# Substitutions in a minibinder against an aspartate/glutamate racemase family protein

The target was an aspartate/glutamate racemase family protein from Moraxella.

Target sequence: MVGCLRILLATNTMHKVAEFITDAIDVPFLHLIDITAQAIAIQGLDKVGLLGTSFSMTDGFYQTTLAKYGIQTIIPNESDQQIVHRIIYDELCLNEIKPSAAEQYIQIIKTLKAQGAQAVILGCTEIGLLINEENSPLPVFDTTLLHIDAAVAWMLAQ

Starting binder sequence: RRRTLVMILPDFKRIIFILDDDGTLTVIFIKKDGRVKTYKFNVKDGEKTLRRKIRKLYLIFTKQ

The predicted pose of the binder on its target:
Amino acid sequence: MVGCLRILLATNTMHKVAEFITDAIDVPFLHLIDITAQAIAIQGLDKVGLLGTSFSMTDGFYQTTLAKYGIQTIIPNESDQQIVHRIIYDELCLNEIKPSAAEQYIQIIKTLKAQGAQAVILGCTEIGLLINEENSPLPVFDTTLLHIDAAVAWMLAQ
Amino acid sequence: RRRTLVMILPDFKRIIFILDDDGTLTVIFIKKDGRVKTYKFNVKDGEKTLRRKIRKLYLIFTKQ
Repeated sequence: MVGCLRILLATNTMHKVAEFITDAIDVPFLHLIDITAQAIAIQGLDKVGLLGTSFSMTDGFYQTTLAKYGIQTIIPNESDQQIVHRIIYDELCLNEIKPSAAEQYIQIIKTLKAQGAQAVILGCTEIGLLINEENSPLPVFDTTLLHIDAAVAWMLAQ
Repeated sequence: RRRTLVMILPDFKRIIFILDDDGTLTVIFIKKDGRVKTYKFNVKDGEKTLRRKIRKLYLIFTKQ
């Protein structure tokens, strides 16, 4: 699992319905990050934490993209990164939802808050199984949910 | 005029949006293992209401 989201219009995979499709969009992963950055910027925030796979947290593309909007991105320390990563792959991807995993994520978010984070980005779909607005110490920006919002907006726009 | 949009999520999960001329928005959640859930909405409900409903259903679908 690479921890990225992509929107693709699949006209060739649904041949029987292809003649009804007049428009197509492809929303690459970087576009998703721009959507997330815009949502954060609208709330006037400029320092946020990032949780995701080890690759997503360390590759730099979140940091680079959010910086274009004046937003600093911080990630957990190395040991906490391993906790986040292992829970994703060893539990969440196997559909194992444990209260102890949620508590570990909450503690990691509290540490990011102490470092000045004003919100947290959930860069991996599975993290939303543990962390939401009701239990998070910080406001949550779930990239998948924001992408769903954008898709609905696009579908309804004529 | 029909619109279709496919979201490809991590781990090969998909969400398909289909908007028909009669104002019906069909949303199809597809898991990697082939499990499918289909929901239909009326666009007269409004964008804000549709976003809220679809987000909620997605979260429920993800927990399964």

All structures and binding effects were predicted computationally rather than measured.

## Step 1: I8F, D11N and K63R

When I8F, D11N and K63R were modeled, the complex was stabilized, and this variant became the parent sequence. On the binder's first strand, F8 packed against target I7. In the following loop, N11 removed a negative charge near target E126, although binder K13 lost its salt bridge to that residue. R63 only grazed target L129, where lysine had packed. Added hydrophobic contact and reduced repulsion may both have helped.

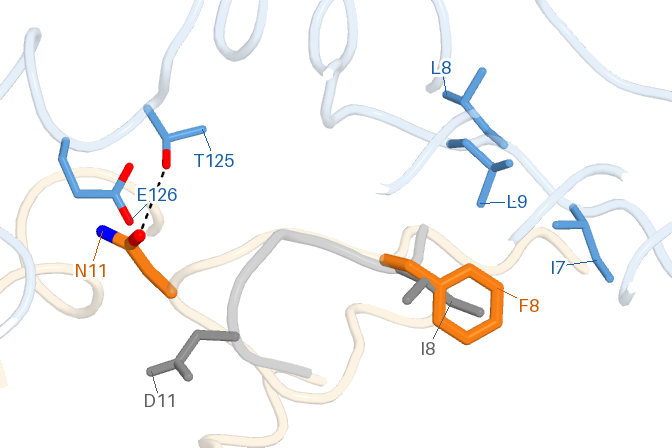
I8F and D11N near target I7, T125 and E126, with the old binder overlaid on the new pose (old side chains gray, new ones orange, target residues blue). The close-ups each come from a single predicted structure, whose polar contacts are dashed; a bond that most other predictions lack is treated as absent in the text.

## Step 2: N11T, R51K and R55F

For predicted binding, N11T, R51K and R55F were strongly detrimental and were discarded. Binder T11 and K51 made much the same contacts as their predecessors. On the binder helix, F55 lay against target L145 and I148 but could not replace arginine's salt bridge to target D149, a plausible source of the loss.

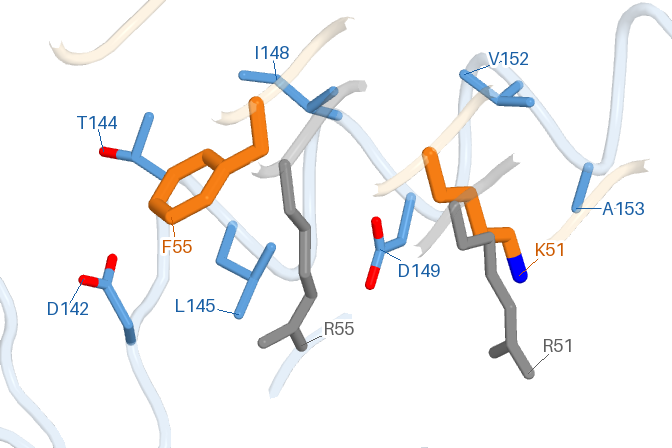
R55F and R51K near target L145, I148, D149 and V152.

## Step 3: N11D, L19Y and V43I

For the N11D, L19Y and V43I variant, predicted affinity fell, so the parent sequence was kept. Binder D11 again placed a negative charge near target E126, probably restoring repulsion. Y19 still contacted target M155, but I43 largely withdrew from target L156. The binder also shifted, breaking a backbone hydrogen bond between its V6 and target L8.

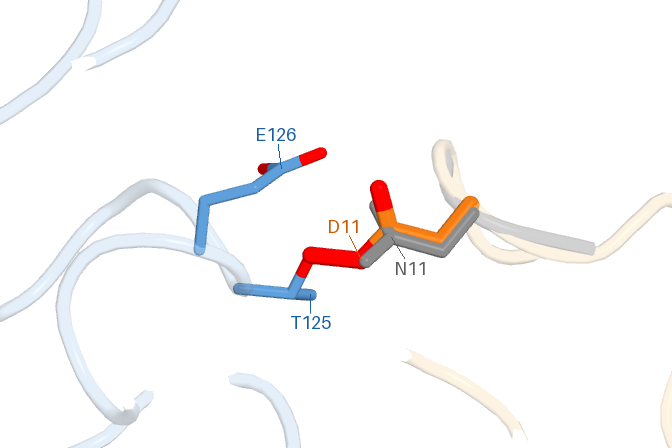
N11D near target T125 and E126, with the old binder overlaid on the new pose.

## Step 4: L5W, F8W and F17L

Modeling L5W, F8W and F17L destabilized the complex, and none was retained. Binder L5 had nestled among target R6, L8, A151, W154 and M155; tryptophan reached target L30 but lost R6, L8 and M155. W8 scarcely met target I7, and L17 gave up target A151. The pose shifted, suggesting that the resized side chains fitted this surface poorly.

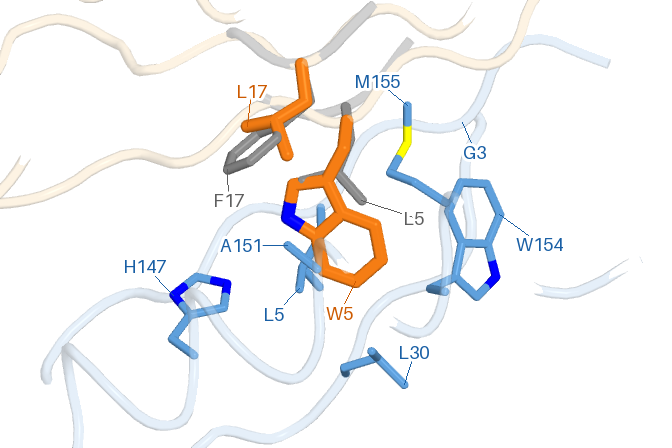
L5W and F17L near target L30, A151, W154 and M155.

## Step 5: R3I and V6M

As far as computed binding went, R3I and V6M were neutral, leaving the parent sequence unchanged. I3 lost arginine's hydrogen bonds to the backbone of target W154, M155 and A157 but still packed there. M6 preserved the backbone pairing with target R6 and L8 and added contact with target L5. Packing may have offset the lost bonds.

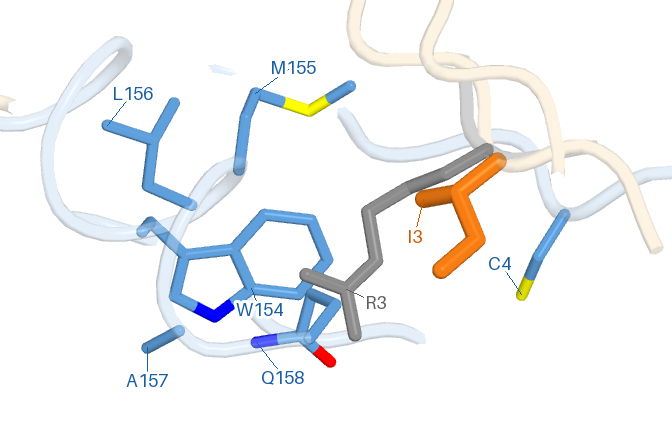
R3I near target W154, M155, A157 and Q158.

## Step 6: L5V, L19Y and E47A

With L5V, L19Y and E47A, expected affinity fell far below that of the parent sequence, which was retained. The shorter V5 kept only target M155 among leucine's partners. Y19 merely brushed that methionine, and A47 gave up glutamate's packing against target A153 and L156. All three loosened contact with the target's hydrophobic C-terminal helix, which probably explained the decline.

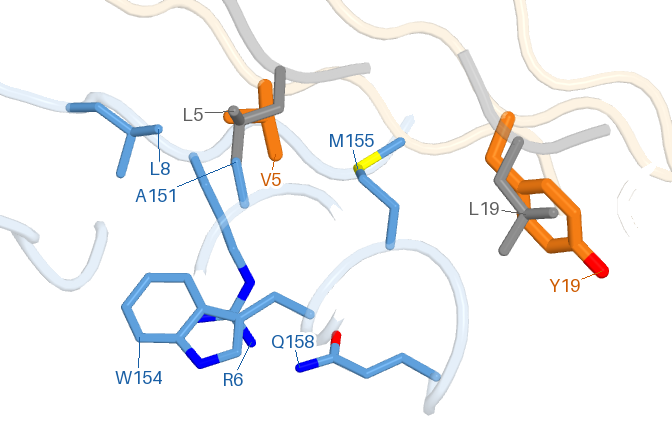
L5V and L19Y near target A151, W154 and M155.

## Step 7: T4D, L5K and R63Y

When T4D, L5K and R63Y were modeled, the complex was greatly destabilized, and the variant was dropped. D4 lost the backbone hydrogen bonds to target C4 and R6, while K5 held none of leucine's contacts. The binder shifted, and a new backbone bond from Y63 to target N95 did not compensate. Charged side chains appeared ill suited to this part of the first strand.

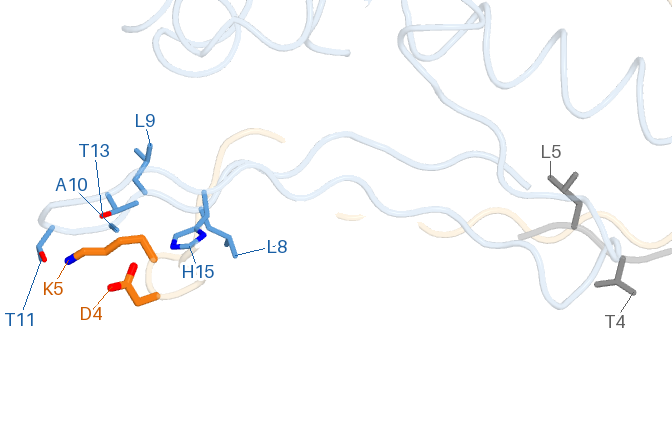
L5K and T4D with target L8, L9, A10 and T11, the old binder overlaid on the new pose.

## Step 8: L9M and L50F

In terms of predicted binding, L9M and L50F were highly detrimental and were not kept. Binder L9 had rested on target A10 and T144, whereas the more flexible methionine found no stable partner. F50 added target V152 to its contact with L156, but binder L25 lost target M155 and binder E47 lost target A153. Either a looser strand or crowding by the ring could have been responsible.

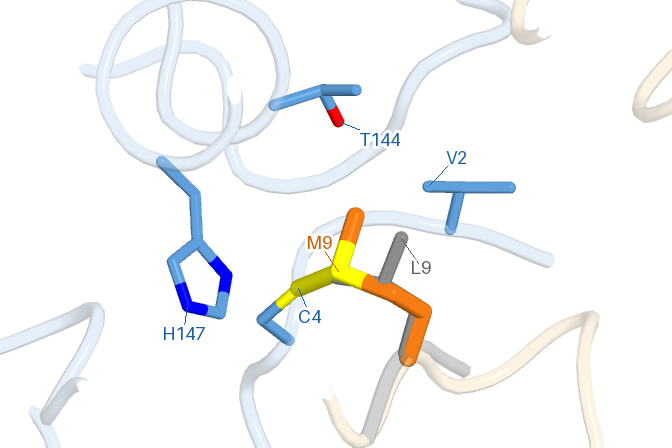
L9M with target T144 and H147, the old binder overlaid on the new pose.

## Step 9: I54L and R55L

For the I54L and R55L variant, computed affinity stayed level, and the parent sequence stood. Both leucines packed against target I148 in a shifted pose. Binder position 55 lost its salt bridge to target D149, but binder R51 formed one instead. That replacement, absent in step 2, may explain why removing R55 was tolerated here.

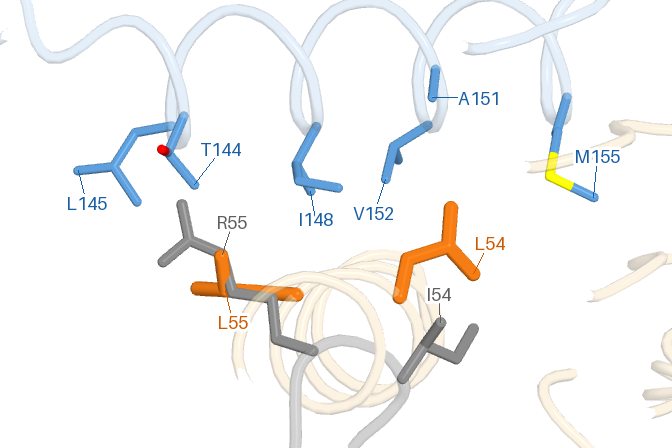
R55L and I54L near target L145 and I148, with the old binder overlaid on the new pose.

## Step 10: R3K, P10D and Y58F

Introducing R3K, P10D and Y58F stabilized the modeled complex, and all three entered the parent sequence. K3 preserved arginine's hydrogen bonds, and F58 kept target T144 and I148 while losing L145. Unlike proline, D10 hydrogen-bonded to the side chain and backbone of target T125. Nearby, binder N11 reached target C93 and binder K13 regained its salt bridge to target E126. This polar network may have contributed, although no substitution was tested alone.

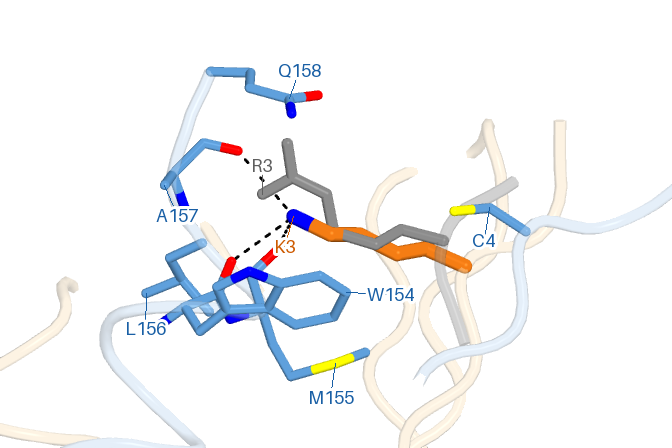
R3K near target W154, M155 and A157.

## Step 11: R51Q and T62M

For binding the target, R51Q and T62M were predicted to be beneficial, and both were carried forward. Q51 retained packing against target D149 and V152 and added a hydrogen bond to the D149 backbone. Binder T62 had hardly reached target L129, whereas the longer methionine spanned target T125, E126 and L129. Binder I54 also gained contact with target I148, suggesting a better seated helix.

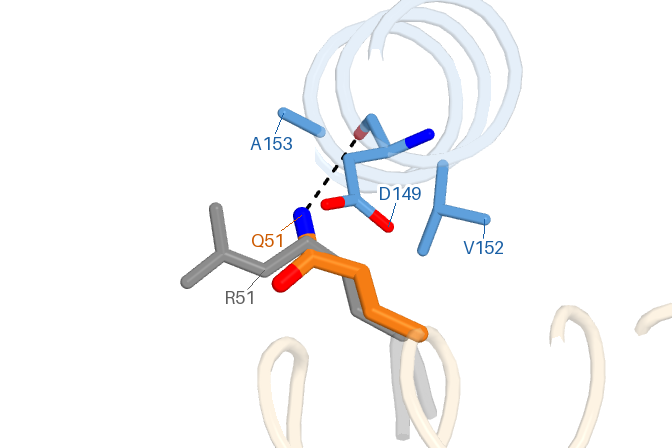
R51Q near target D149, V152 and A153.

## Step 12: K13P, R55Y and M62F

With K13P, R55Y and M62F, predicted affinity dropped sharply, and the parent sequence was kept. P13 lost lysine's salt bridge to target E126 and, lacking a backbone NH, may have disturbed the binder's second strand. Y55 exchanged the salt bridge to target D149 for a hydrogen bond to target D142, with no arginine at binder position 51 to take over. F62 lost contact with target T125.

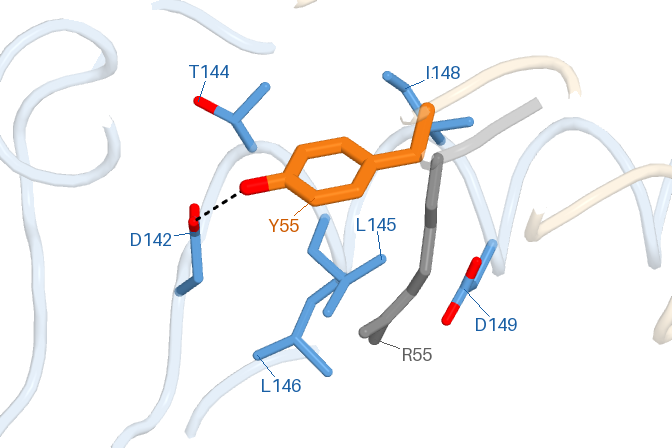
R55Y near target D142, L145 and D149.

## Step 13: R2Y, K3I and T4I

When R2Y, K3I and T4I were modeled, the stability of the complex was essentially unaffected, and they were not adopted. Y2 lost a backbone hydrogen bond to target C4, and I3 lost lysine's hydrogen bonds. However, I4 paired with the backbone of target C4 and R6 and packed against target L5, apparently balancing those losses.

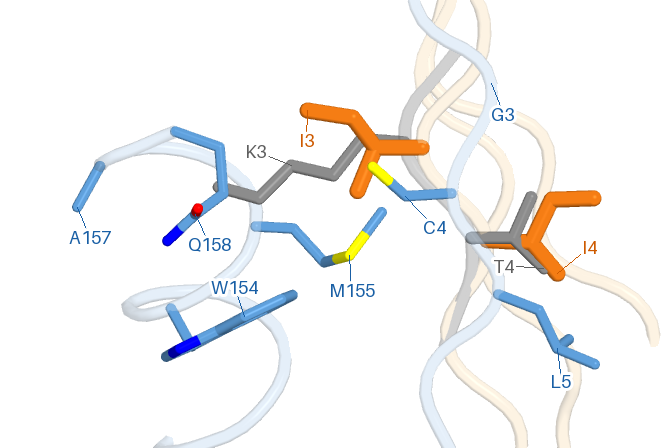
K3I and T4I near target C4, L5, W154 and M155.

## Step 14: K3L, D10F and Q51N

As far as predicted binding went, K3L, D10F and Q51N were neutral, so the parent sequence remained. All three positions gave up hydrogen bonds, including those from binder D10 to target N12 and T125. F10 instead lay against target T53, I88, Y89, C93 and C124. Covering this largely hydrophobic patch may have made up for the missing polar contacts.

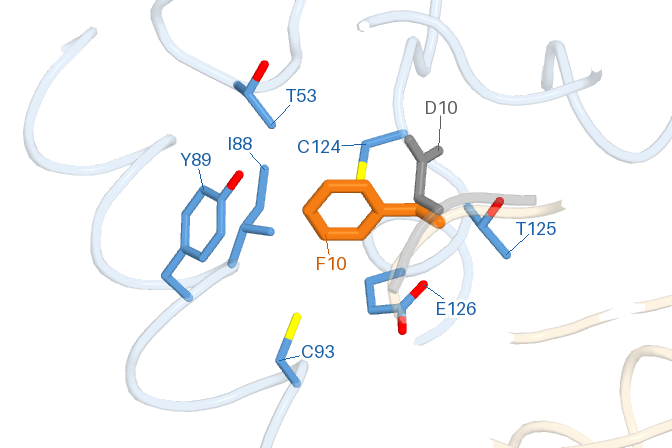
D10F near target T53, I88, Y89, C93 and C124.

## Step 15: R1H and K13T

For the R1H and K13T variant, expected affinity stayed level with that of the parent sequence, which was retained. Binder position 1 only skimmed the target's N-terminus with either residue. T13 lost both the packing against target T125 and the salt bridge to target E126, suggesting that this bridge was dispensable.

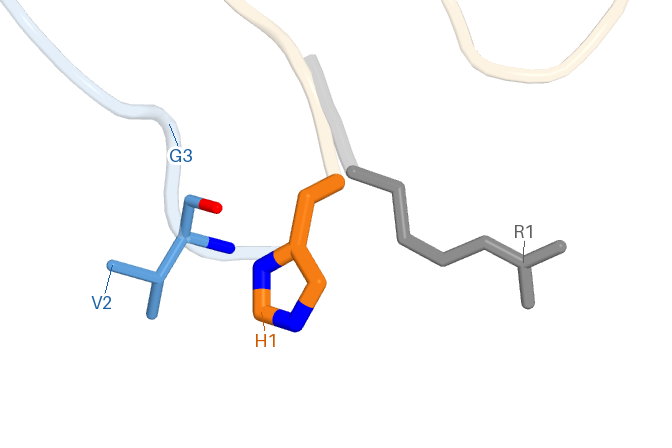
R1H near target V2 and G3.

## Step 16: M7L, K13F and Q51Y

Modeling M7L, K13F and Q51Y markedly destabilized the complex, and they were discarded. L7 added target L8 and A151 to methionine's contacts. F13 lost the salt bridge to target E126, Y51 lost the hydrogen bond to target D149, and binder L25 left target M155. Losing either polar contact had been tolerated earlier, so the contacts did not readily explain so large an effect.

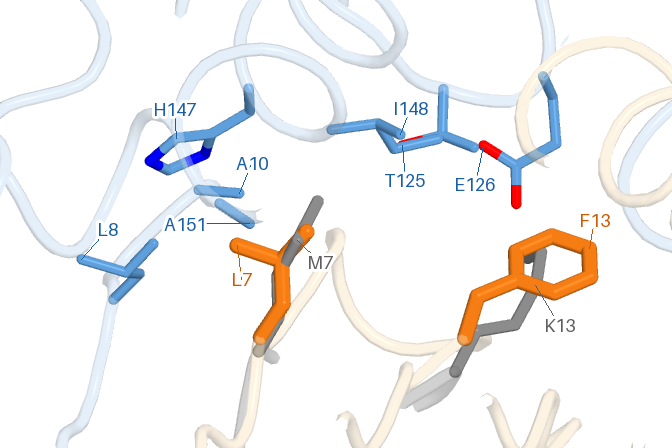
M7L and K13F near target L8, E126, H147 and I148.

## Step 17: L5N and Q51E

For computed binding, L5N and Q51E were severely detrimental, and neither was kept. The polar N5 retained target W154 but lost A151 and M155, while E51 set a negative charge beside target D149. Binder R2 and D10 also lost hydrogen bonds to target C4 and T125, respectively. Poorer hydrophobic packing and charge repulsion were both likely contributors.

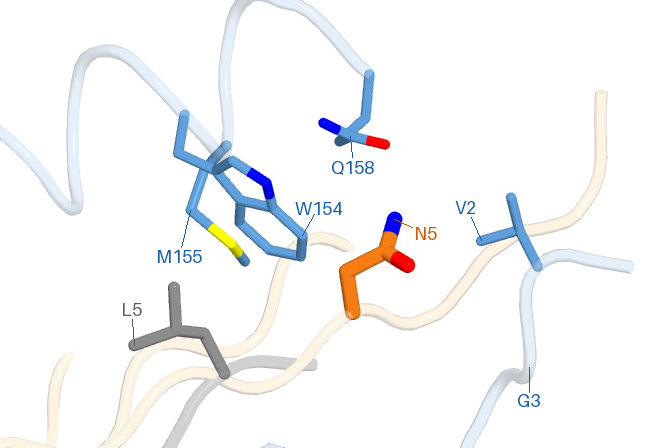
L5N with target W154 and M155, the old binder overlaid on the new pose.

## Final design and interface preferences

The best design arose in step 11 and carried R3K, I8F, P10D, D11N, R51Q, Y58F, T62M and K63R. It was predicted to bind far better than the starting binder, with a confidently modeled interface.

Final binder sequence: RRKTLVMFLDNFKRIIFILDDDGTLTVIFIKKDGRVKTYKFNVKDGEKTLQRKIRKLFLIFMRQ

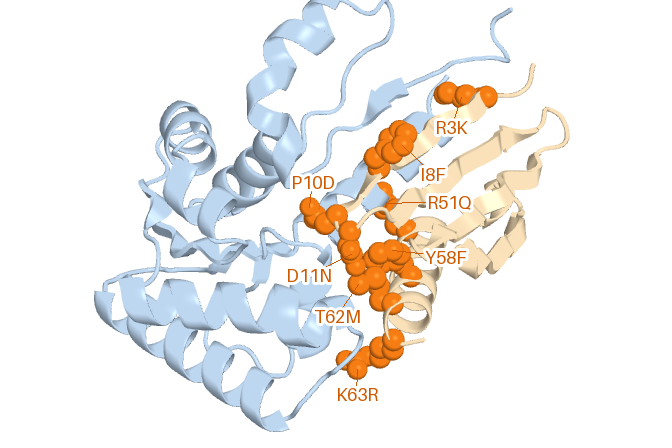
The final complex, with the target pale blue, the binder pale orange and side chains that differ from the start as orange spheres.

The predictions favored a hydrophobic binder face, including L5, M7, L9, F17 and F58, against the target helix from T144 to L156, together with backbone pairing to the target's N-terminal segment. Near target T125, E126 and L129, they favored D10, an uncharged residue at position 11 and the long, nonpolar M62. Target D149 appeared best served by a salt bridge from an arginine, here R55, alongside a hydrogen bond from Q51. Binder position 3 tolerated aliphatic residues, position 10 phenylalanine and position 13 threonine.

Because substitutions were grouped, these individual preferences remained inferences. Every variant that replaced binder L5, whether with a larger, smaller, polar or charged residue, was predicted to bind less well. The predictions also disfavored variants with acidic residues at binder position 11 or 51, opposite target E126 and D149, with proline in the second strand, or with aromatic residues at position 55 that left target D149 without a salt bridge.